The starting design is a 71-residue minibinder set against a carboxypeptidase regulatory-like domain-containing protein from Hyphomicrobiales, possibly just one domain of it. Nothing here is measured at the bench: structures and effects on binding alike are computed.

The target sequence: MRFSGVILACVFVSGCQSTSSTAPPVRFDAQAAQFIHEKGPHRIEGQALFITRDGTPHQLTGETVRLVPATSYAVARFRAFYRGRSSIPAMWIPSVDADRTYASYTRTTRARAGGVFSFDHVAPGTYFVTAQKIYTAKGSFTPEGATMYETVRVSPDQPAVAVTLVGREEGRF

The starting binder: MKKYTPEELKEKIKSYLEEYKKFGGPEYEISVDENNEATVIIYQKNIFGEKKKIGIMKFDEDVLDAKVSPA

This is the structural model for those sequences.
């Protein structure tokens, strides 16, 4: 007496796969980003500057500044978008898609006179602070300006932390 | 009297703008009116996926010919 052999259907079915994926497969995780909504006793203070192609500095008065929780999704996304830099010119900005709720897991403010901005009631944690100035010159289809960010660590032991954002409008390669 | 139909003009604009798509993410909305005046609205998505208008161009077919001449 013998029982039947179990199968041996060991043909490799997965032989035809290589995804042509482009970006790292980190998905947006709203729960990981939730701490952006927590109130804490800390303050982020800063100034946003923009250097035009001729080297002239400008203050980003009136522009939106965003506070972003530095989740693994945000870290991967900012690294890919900025290509390891803290500022990229407008022509480097790639085509992007994002989860529709991503923007709602940020806080916004506007830079005031002097390019000065602040975020109050920030909980301890790691954040990105980001701003941009993007436009087209008269008679041009070409985007000009820059987008910029910096990493800010809000420590429980410090009531405030300072950051300076500098965007650079550079020529093409 | 016109060099192009509105459809031909729109296609020429599309072809011209394809060069800019190769360098990044601008998106374009093209319309052409009955006088062959073209309007192109230029958009850029930010890192959060929000589509922002960053510019607008208006021109007629003579200006377009000057811009899209073969290089």

The binder sits across two neighbouring patches. At one, the target's loop residue Phe141 is surrounded by binder side chains: Tyr16, Leu17 and Tyr20 from the first helix, and Tyr28, Val40, Ile42, Met57 and Phe59 from the strands. Nearby, the binder's Ile54 pairs its backbone with the target's Thr136.

At the other patch, the loop between the binder's second and third strands presents Ile47 to a target helix and Phe48 to a largely nonpolar surface. On either side, the binder's Lys45 and Glu50 form salt bridges with the target's Asp97 and Arg66, respectively.

Each trial makes its substitutions on the template, meaning the best design so far, and is compared with it.

## Isoleucine at position 50

Would the E50I variant outcompete the template for the target? No, it is predicted to lose by a wide margin.

Glu50, on the binder's third strand, pairs with the target's Arg66 and leans against Ala103. Isoleucine could offer Ala103 a nonpolar surface, but has neither a charge nor a side-chain hydrogen bond for the arginine. The variant finds no reliable binding position, so its contacts cannot be read, but losing that polar partnership is a plausible cause. The starting design remains the template.

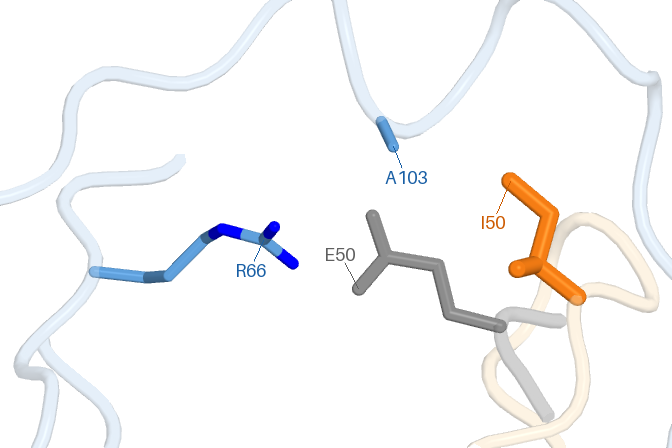
E50I laid onto the earlier design's pose, with the old side chain in gray, the new one in orange and the target's Arg66 and Ala103 in blue. Dashes in these pictures mark polar contacts in a single prediction; the discussion ignores those that don't recur across predictions.

## Positions 46 and 54

What should we expect from N46I/I54V? Binding is likely to be badly impaired, and the pair is dropped.

The binder's Asn46 only grazes the target's Arg66, Phe81, Val96 and Gln132. Ile54 is more involved, lying against Ile134, Thr136 and Pro143 as well as hydrogen bonding to Thr136. Valine shortens that side chain, while isoleucine at 46 puts a branched, nonpolar group next to a loop. No trustworthy complex emerges, and either substitution could be responsible.

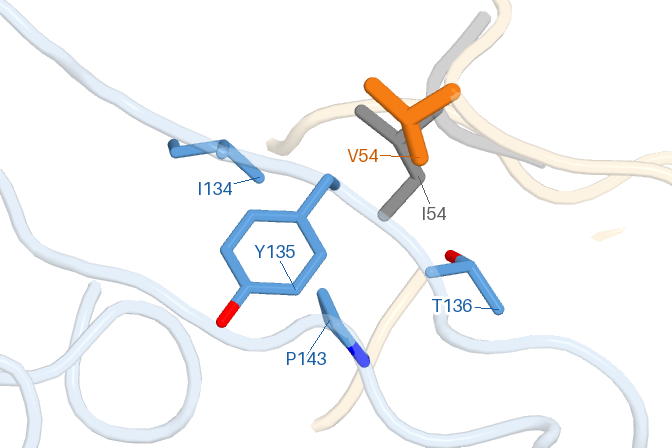
I54V beside the target's Ile134, Tyr135, Thr136 and Pro143.

## Leucine at position 42

If we introduce I42L, should the binder improve? No meaningful change is expected.

On the binder's second strand, leucine touches the target's Thr136 and Phe141 just as isoleucine does. Elsewhere, the binder's Val40 loses touch with Phe141 and its Lys45 with Val96, at no evident cost. This spot seems to accept either branching pattern, and the template keeps Ile42.

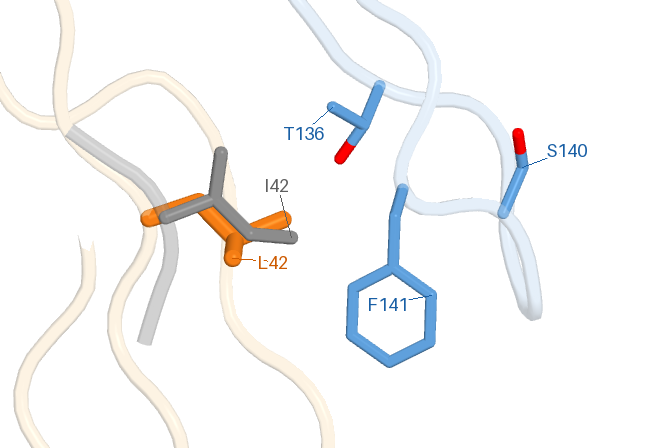
I42L with the target's Thr136, Ser140 and Phe141.

## Positions 46 and 47

Is N46M/I47E a favourable change? No, the prediction is unfavourable, so the template stands.

The binder's Ile47 rests against Arg77, Phe78 and Phe81 of the target helix, and its backbone hydrogen bonds to Arg77. Glutamate might look like a partner for that arginine, but it also brings a charge up to aromatic rings, which may be costly. Methionine meanwhile replaces the lightly engaged Asn46 with something longer and less polar. The variant cannot be placed with confidence, and the two effects cannot be separated.

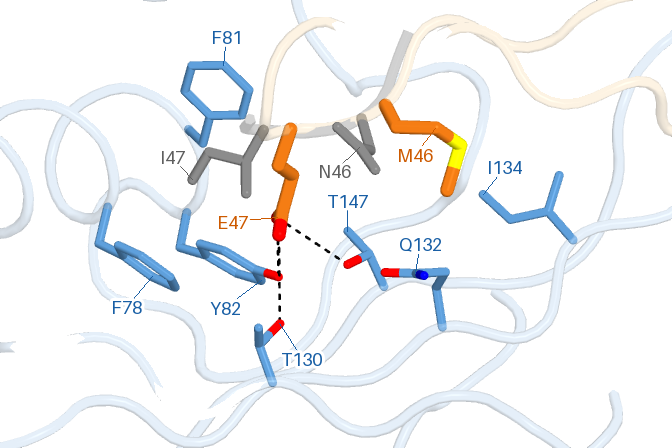
N46M/I47E among the target's Phe78, Phe81, Tyr82, Thr130, Gln132, Ile134 and Thr147.

## Positions 28 and 59

Does Y28F/F59V weaken or strengthen binding? It is predicted to strengthen it, and the variant becomes the template.

Both binder positions touch the target's Phe141 before and after. One keeps its ring but sheds a hydroxyl, and the other shrinks from a ring to a small branched group. New contacts appear farther off: the binder's Tyr20 reaches the target's Thr142, and its Gly24 makes a backbone hydrogen bond with Ser95. A less polar, less crowded pocket may let the binder settle more closely, though neither substitution can take the credit alone.

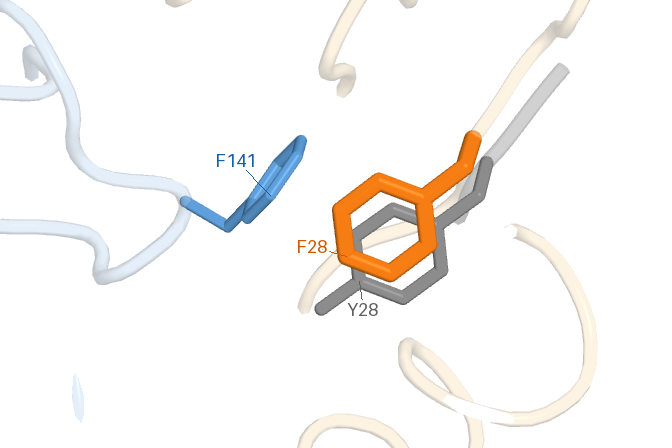
Y28F next to the target's Phe141.

## Alanine at position 26

Would P26A give the binder an edge? Plausibly not, since the two designs look evenly matched in the prediction.

Pro26, on the binder's first strand, touches the target's Pro143, and alanine does too. The recently gained contacts with the target's Thr142 and Ser95 disappear without a clear penalty. Proline's rigid ring therefore seems dispensable, but a small replacement adds nothing and is not kept.

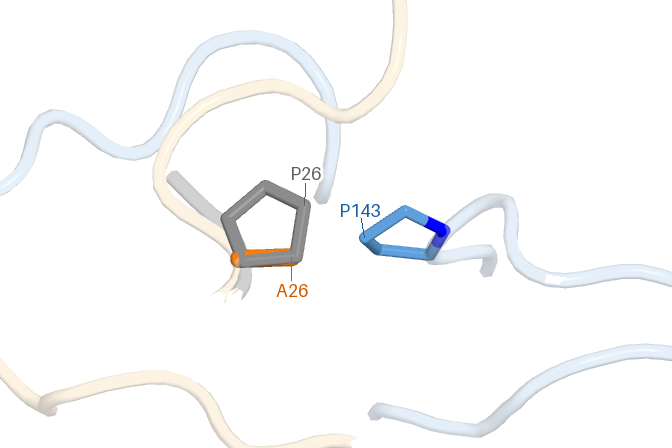
P26A facing the target's Pro143.

## Valine at position 47

How is I47V expected to compare with the template? Binding is likely comparable, and Ile47 stays.

In this template the binder's Ile47 touches the target's Arg77, Phe78, Phe81 and Tyr82. The shorter valine gives up the nonpolar contact with Arg77 and Tyr82, and the binder's Lys45 slips off Val96. It keeps both phenylalanines and the backbone hydrogen bond to Arg77, which may be the part that matters.

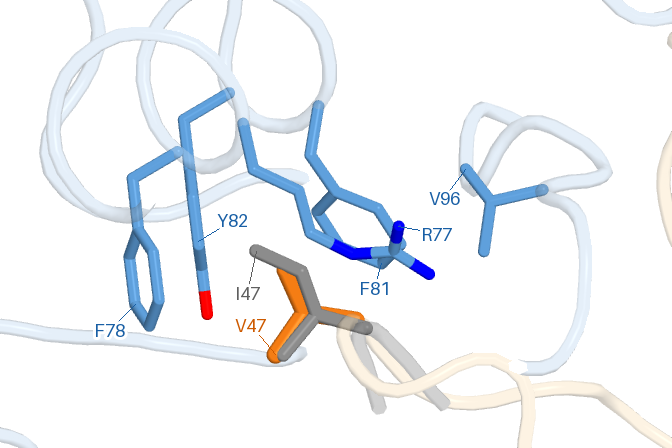
I47V near the target's Arg77, Phe78, Phe81, Tyr82 and Val96.

## Isoleucine at position 26

Should we expect an improvement from P26I? Yes, the modelled binding improves, and Ile26 joins Phe28 and Val59 in the template.

Isoleucine keeps the contact with the target's Pro143, and the adjoining binder loop engages differently. Its Phe23 now lies against the target's Thr142 and Pro143, and its Gly24 switches backbone partner from Ser95 to Ile93. The binder's Lys45 loses both Val96 and the salt bridge to Asp97, yet the balance is positive.

Since alanine brings no gain, simply removing proline is unlikely to be the reason. A larger, strand-friendly nonpolar side chain may fill the space better and help position the loop.

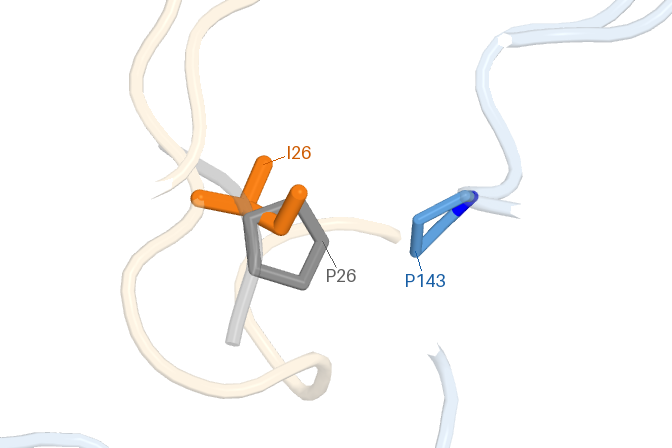
P26I facing the target's Pro143.

## Positions 17 and 54

Does L17I/I54L work in the binder's favour? No, it is predicted to be strongly unfavourable and is discarded.

Each substitution only moves a branch point. In the binder's helix, Ile17 still touches the target's Phe141. On the strand, Leu54 keeps Ile134 and Thr136 but loses Tyr135, Pro143 and the backbone pairing with Thr136.

Elsewhere, the binder's Phe23 leaves Thr142, its Gln44 trades Ala90 and Ile93 for Gln132, and its Lys45 makes polar contacts with Val96 and Asp97. The disturbed strand pairing points to position 54, but isoleucine also suits helices less well than leucine, so position 17 may contribute.

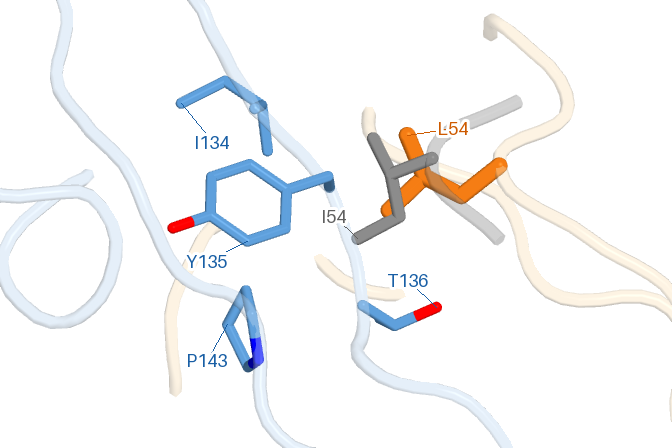
I54L beside the target's Ile134, Tyr135, Thr136 and Pro143.

## Tyrosine at position 48

Which way does F48Y move binding? The prediction is a large weakening, so Phe48 is retained.

The binder's Phe48 nestles among the target's Arg66, Val68, Tyr102, Ala103, Thr106 and Thr130. Tyrosine keeps these except Thr106. The binder's Ile47 also loses its nonpolar contact with Arg77, and its Gln44 again leaves Ala90 and Ile93 for Gln132. A new salt bridge from the binder's Lys52 to the target's Glu63 does not compensate. The pocket probably has little tolerance for a polar group, even a single added hydroxyl.

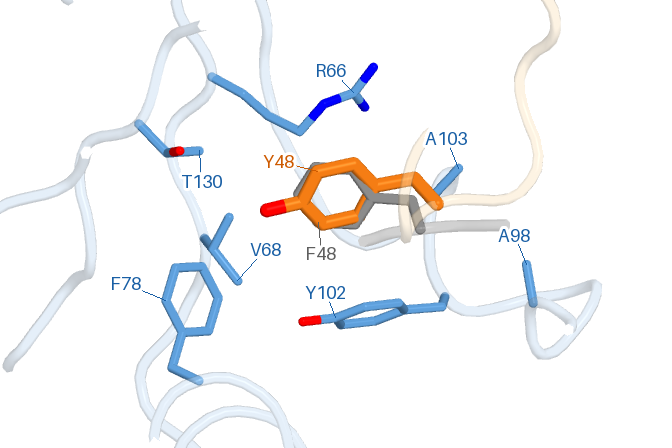
F48Y among the target's Arg66, Val68, Phe78, Ala98, Tyr102, Ala103 and Thr130.

## Positions 48 and 55

Could F48D/G55Y outcompete the template? No, it is expected to fall far behind and is set aside.

Aspartate replaces the binder's well-enclosed ring with a short, charged group, a poor match for the target's Val68 and Tyr102 even with Arg66 nearby. Tyrosine adds bulk where the binder's Gly55 only brushes the target's Thr136. No dependable pose results. The outcome fits a nonpolar preference at 48, although crowding at 55 could also be involved.

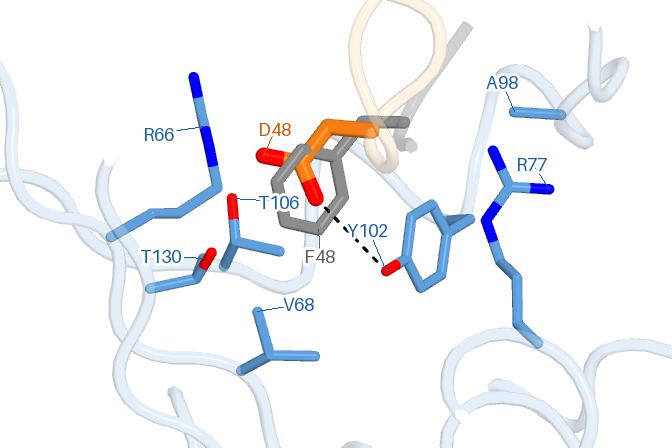
F48D among the target's Arg66, Val68, Arg77, Ala98, Tyr102, Thr106 and Thr130.

## Arginine at position 45

What is the likely outcome of K45R? Predicted binding is about level with the template, which keeps its lysine.

By now the binder's Lys45 only skims the target's Ile93, Val96 and Asp97. Arginine is similarly loose against Ile93 and Ala98, and forms no salt bridge. Exchanging one long, positive side chain for another apparently matters little at this edge.

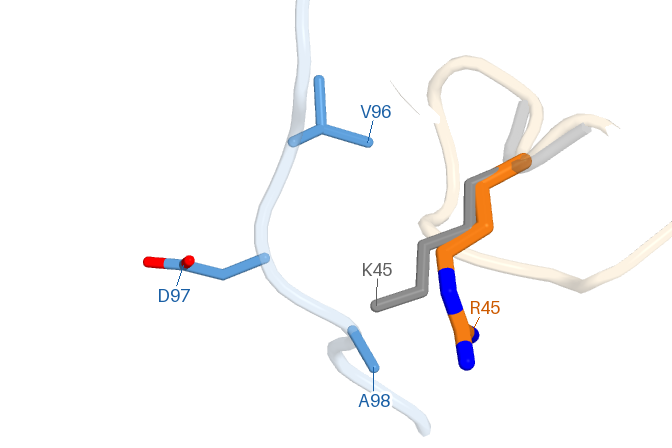
K45R near the target's Val96, Asp97 and Ala98.

## Positions 23 and 50

If we introduce F23M/E50Q, does the binder get better? No, a decline is expected, and neither substitution is carried forward.

The binder's Phe23 spans the target's Met91, Thr142 and Pro143, whereas flexible methionine makes only slight contact with Met91. Gln50 stays against the target's Ala103, but the salt bridge to Arg66 becomes a hydrogen bond from a neutral side chain. The binder's Lys45 regains its salt bridge with Asp97 without rescuing the design. Both the lost ring and the lost charge are plausible costs, in unknown proportion.

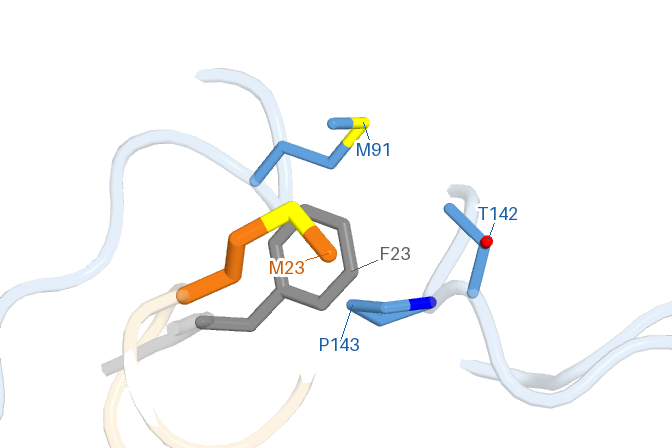
F23M beside the target's Met91, Thr142 and Pro143.

## Position 47 revisited

Is I47V favourable now that the template carries Ile26? It is predicted to be neutral, neither helping nor harming.

Valine again holds the target's Phe78 and Phe81 and the backbone hydrogen bond to Arg77, while losing the nonpolar contact with that arginine. The binder's Gln44 picks up the target's Pro143, and its Phe48 makes a backbone hydrogen bond with Asp99, with no net benefit. Ile47 stays.

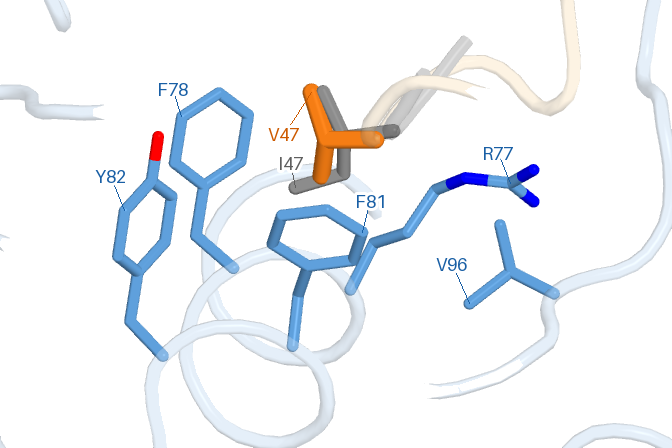
I47V with the target's Arg77, Phe78, Phe81, Tyr82 and Val96.

## Leucine at position 28

Does F28L loosen or tighten the binder's hold? It is predicted to loosen it greatly, so the template keeps Phe28.

The binder's Phe28 meets the target's Phe141, as tyrosine does in the starting design. Leucine makes no consistent contact with the target, and the binder's Gln44 loses its hydrogen bond to the backbone of Ala90. Being nonpolar is apparently not enough here, and the reach and flat face of a ring seem to be needed.

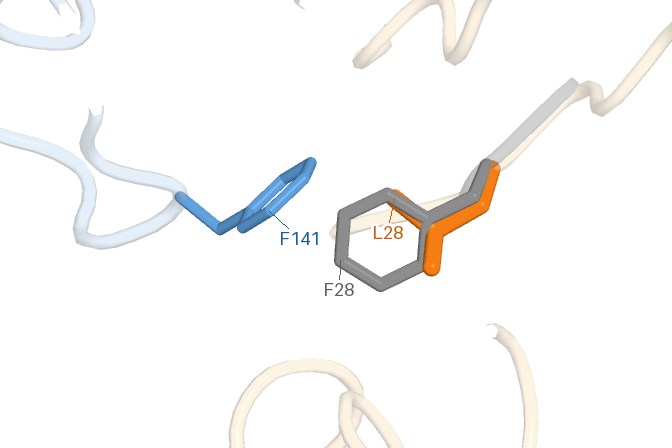
F28L and the target's Phe141.

## Histidine at position 52

Would the K52H variant beat the template? Plausibly not, as their modelled binding is much the same.

The binder's Lys52 sits close to the target's Arg66, one positive charge beside another. Histidine, mostly neutral, should ease that repulsion, but it only brushes Gln132, and the binder's Glu50 loses contact with Ala103. The repulsion may be mild, or its relief may be offset. The substitution is not adopted.

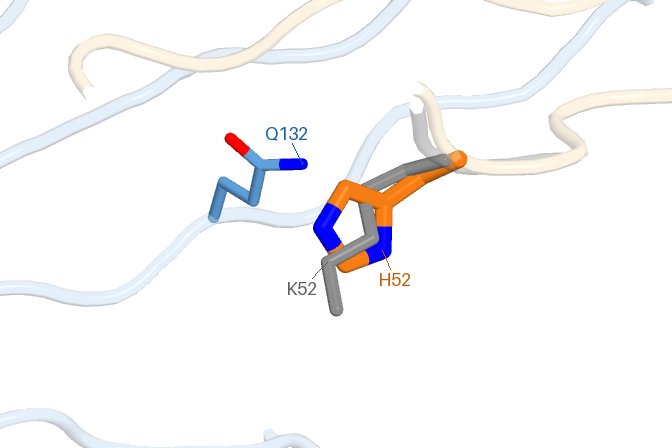
K52H near the target's Gln132.

## What this target wants

The best design overall carries P26I/Y28F/F59V. It is predicted to bind far better than the start, with a confidently modelled interface.

Its sequence: MKKYTPEELKEKIKSYLEEYKKFGGIEFEISVDENNEATVIIYQKNIFGEKKKIGIMKVDEDVLDAKVSPA

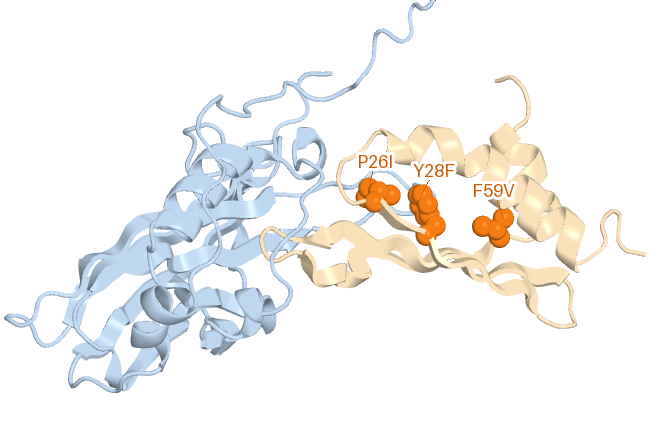
The whole final complex, with the target in pale blue, the binder in pale orange and the side chains that differ from the start as orange spheres.

The predictions favor a nonpolar cradle for the target's Phe141, formed here by the binder's Tyr16, Leu17, Tyr20, Phe28, Val40, Ile42 and Met57, with Lys67 alongside. Position 28 wants an aromatic ring, while 42 accepts isoleucine or leucine. Beside the target's Pro143, isoleucine at 26 is preferred to proline or alanine. Phe23 and the strand-pairing Ile54 look worth keeping, although both are changed only in combination with other residues.

At the other patch, the predictions favor phenylalanine at binder position 48, isoleucine or valine at 47 against the target's Phe78 and Phe81, and glutamate at 50 facing Arg66. Binder positions 45 and 52 tolerate the replacements tried but gain nothing from them.

The clearest things to avoid are a polar group at 48, a purely nonpolar residue at 50 and leucine in place of the ring at 28. Judging from paired substitutions alone, a negative charge at 47 and a reshaped side chain at 54 also call for caution.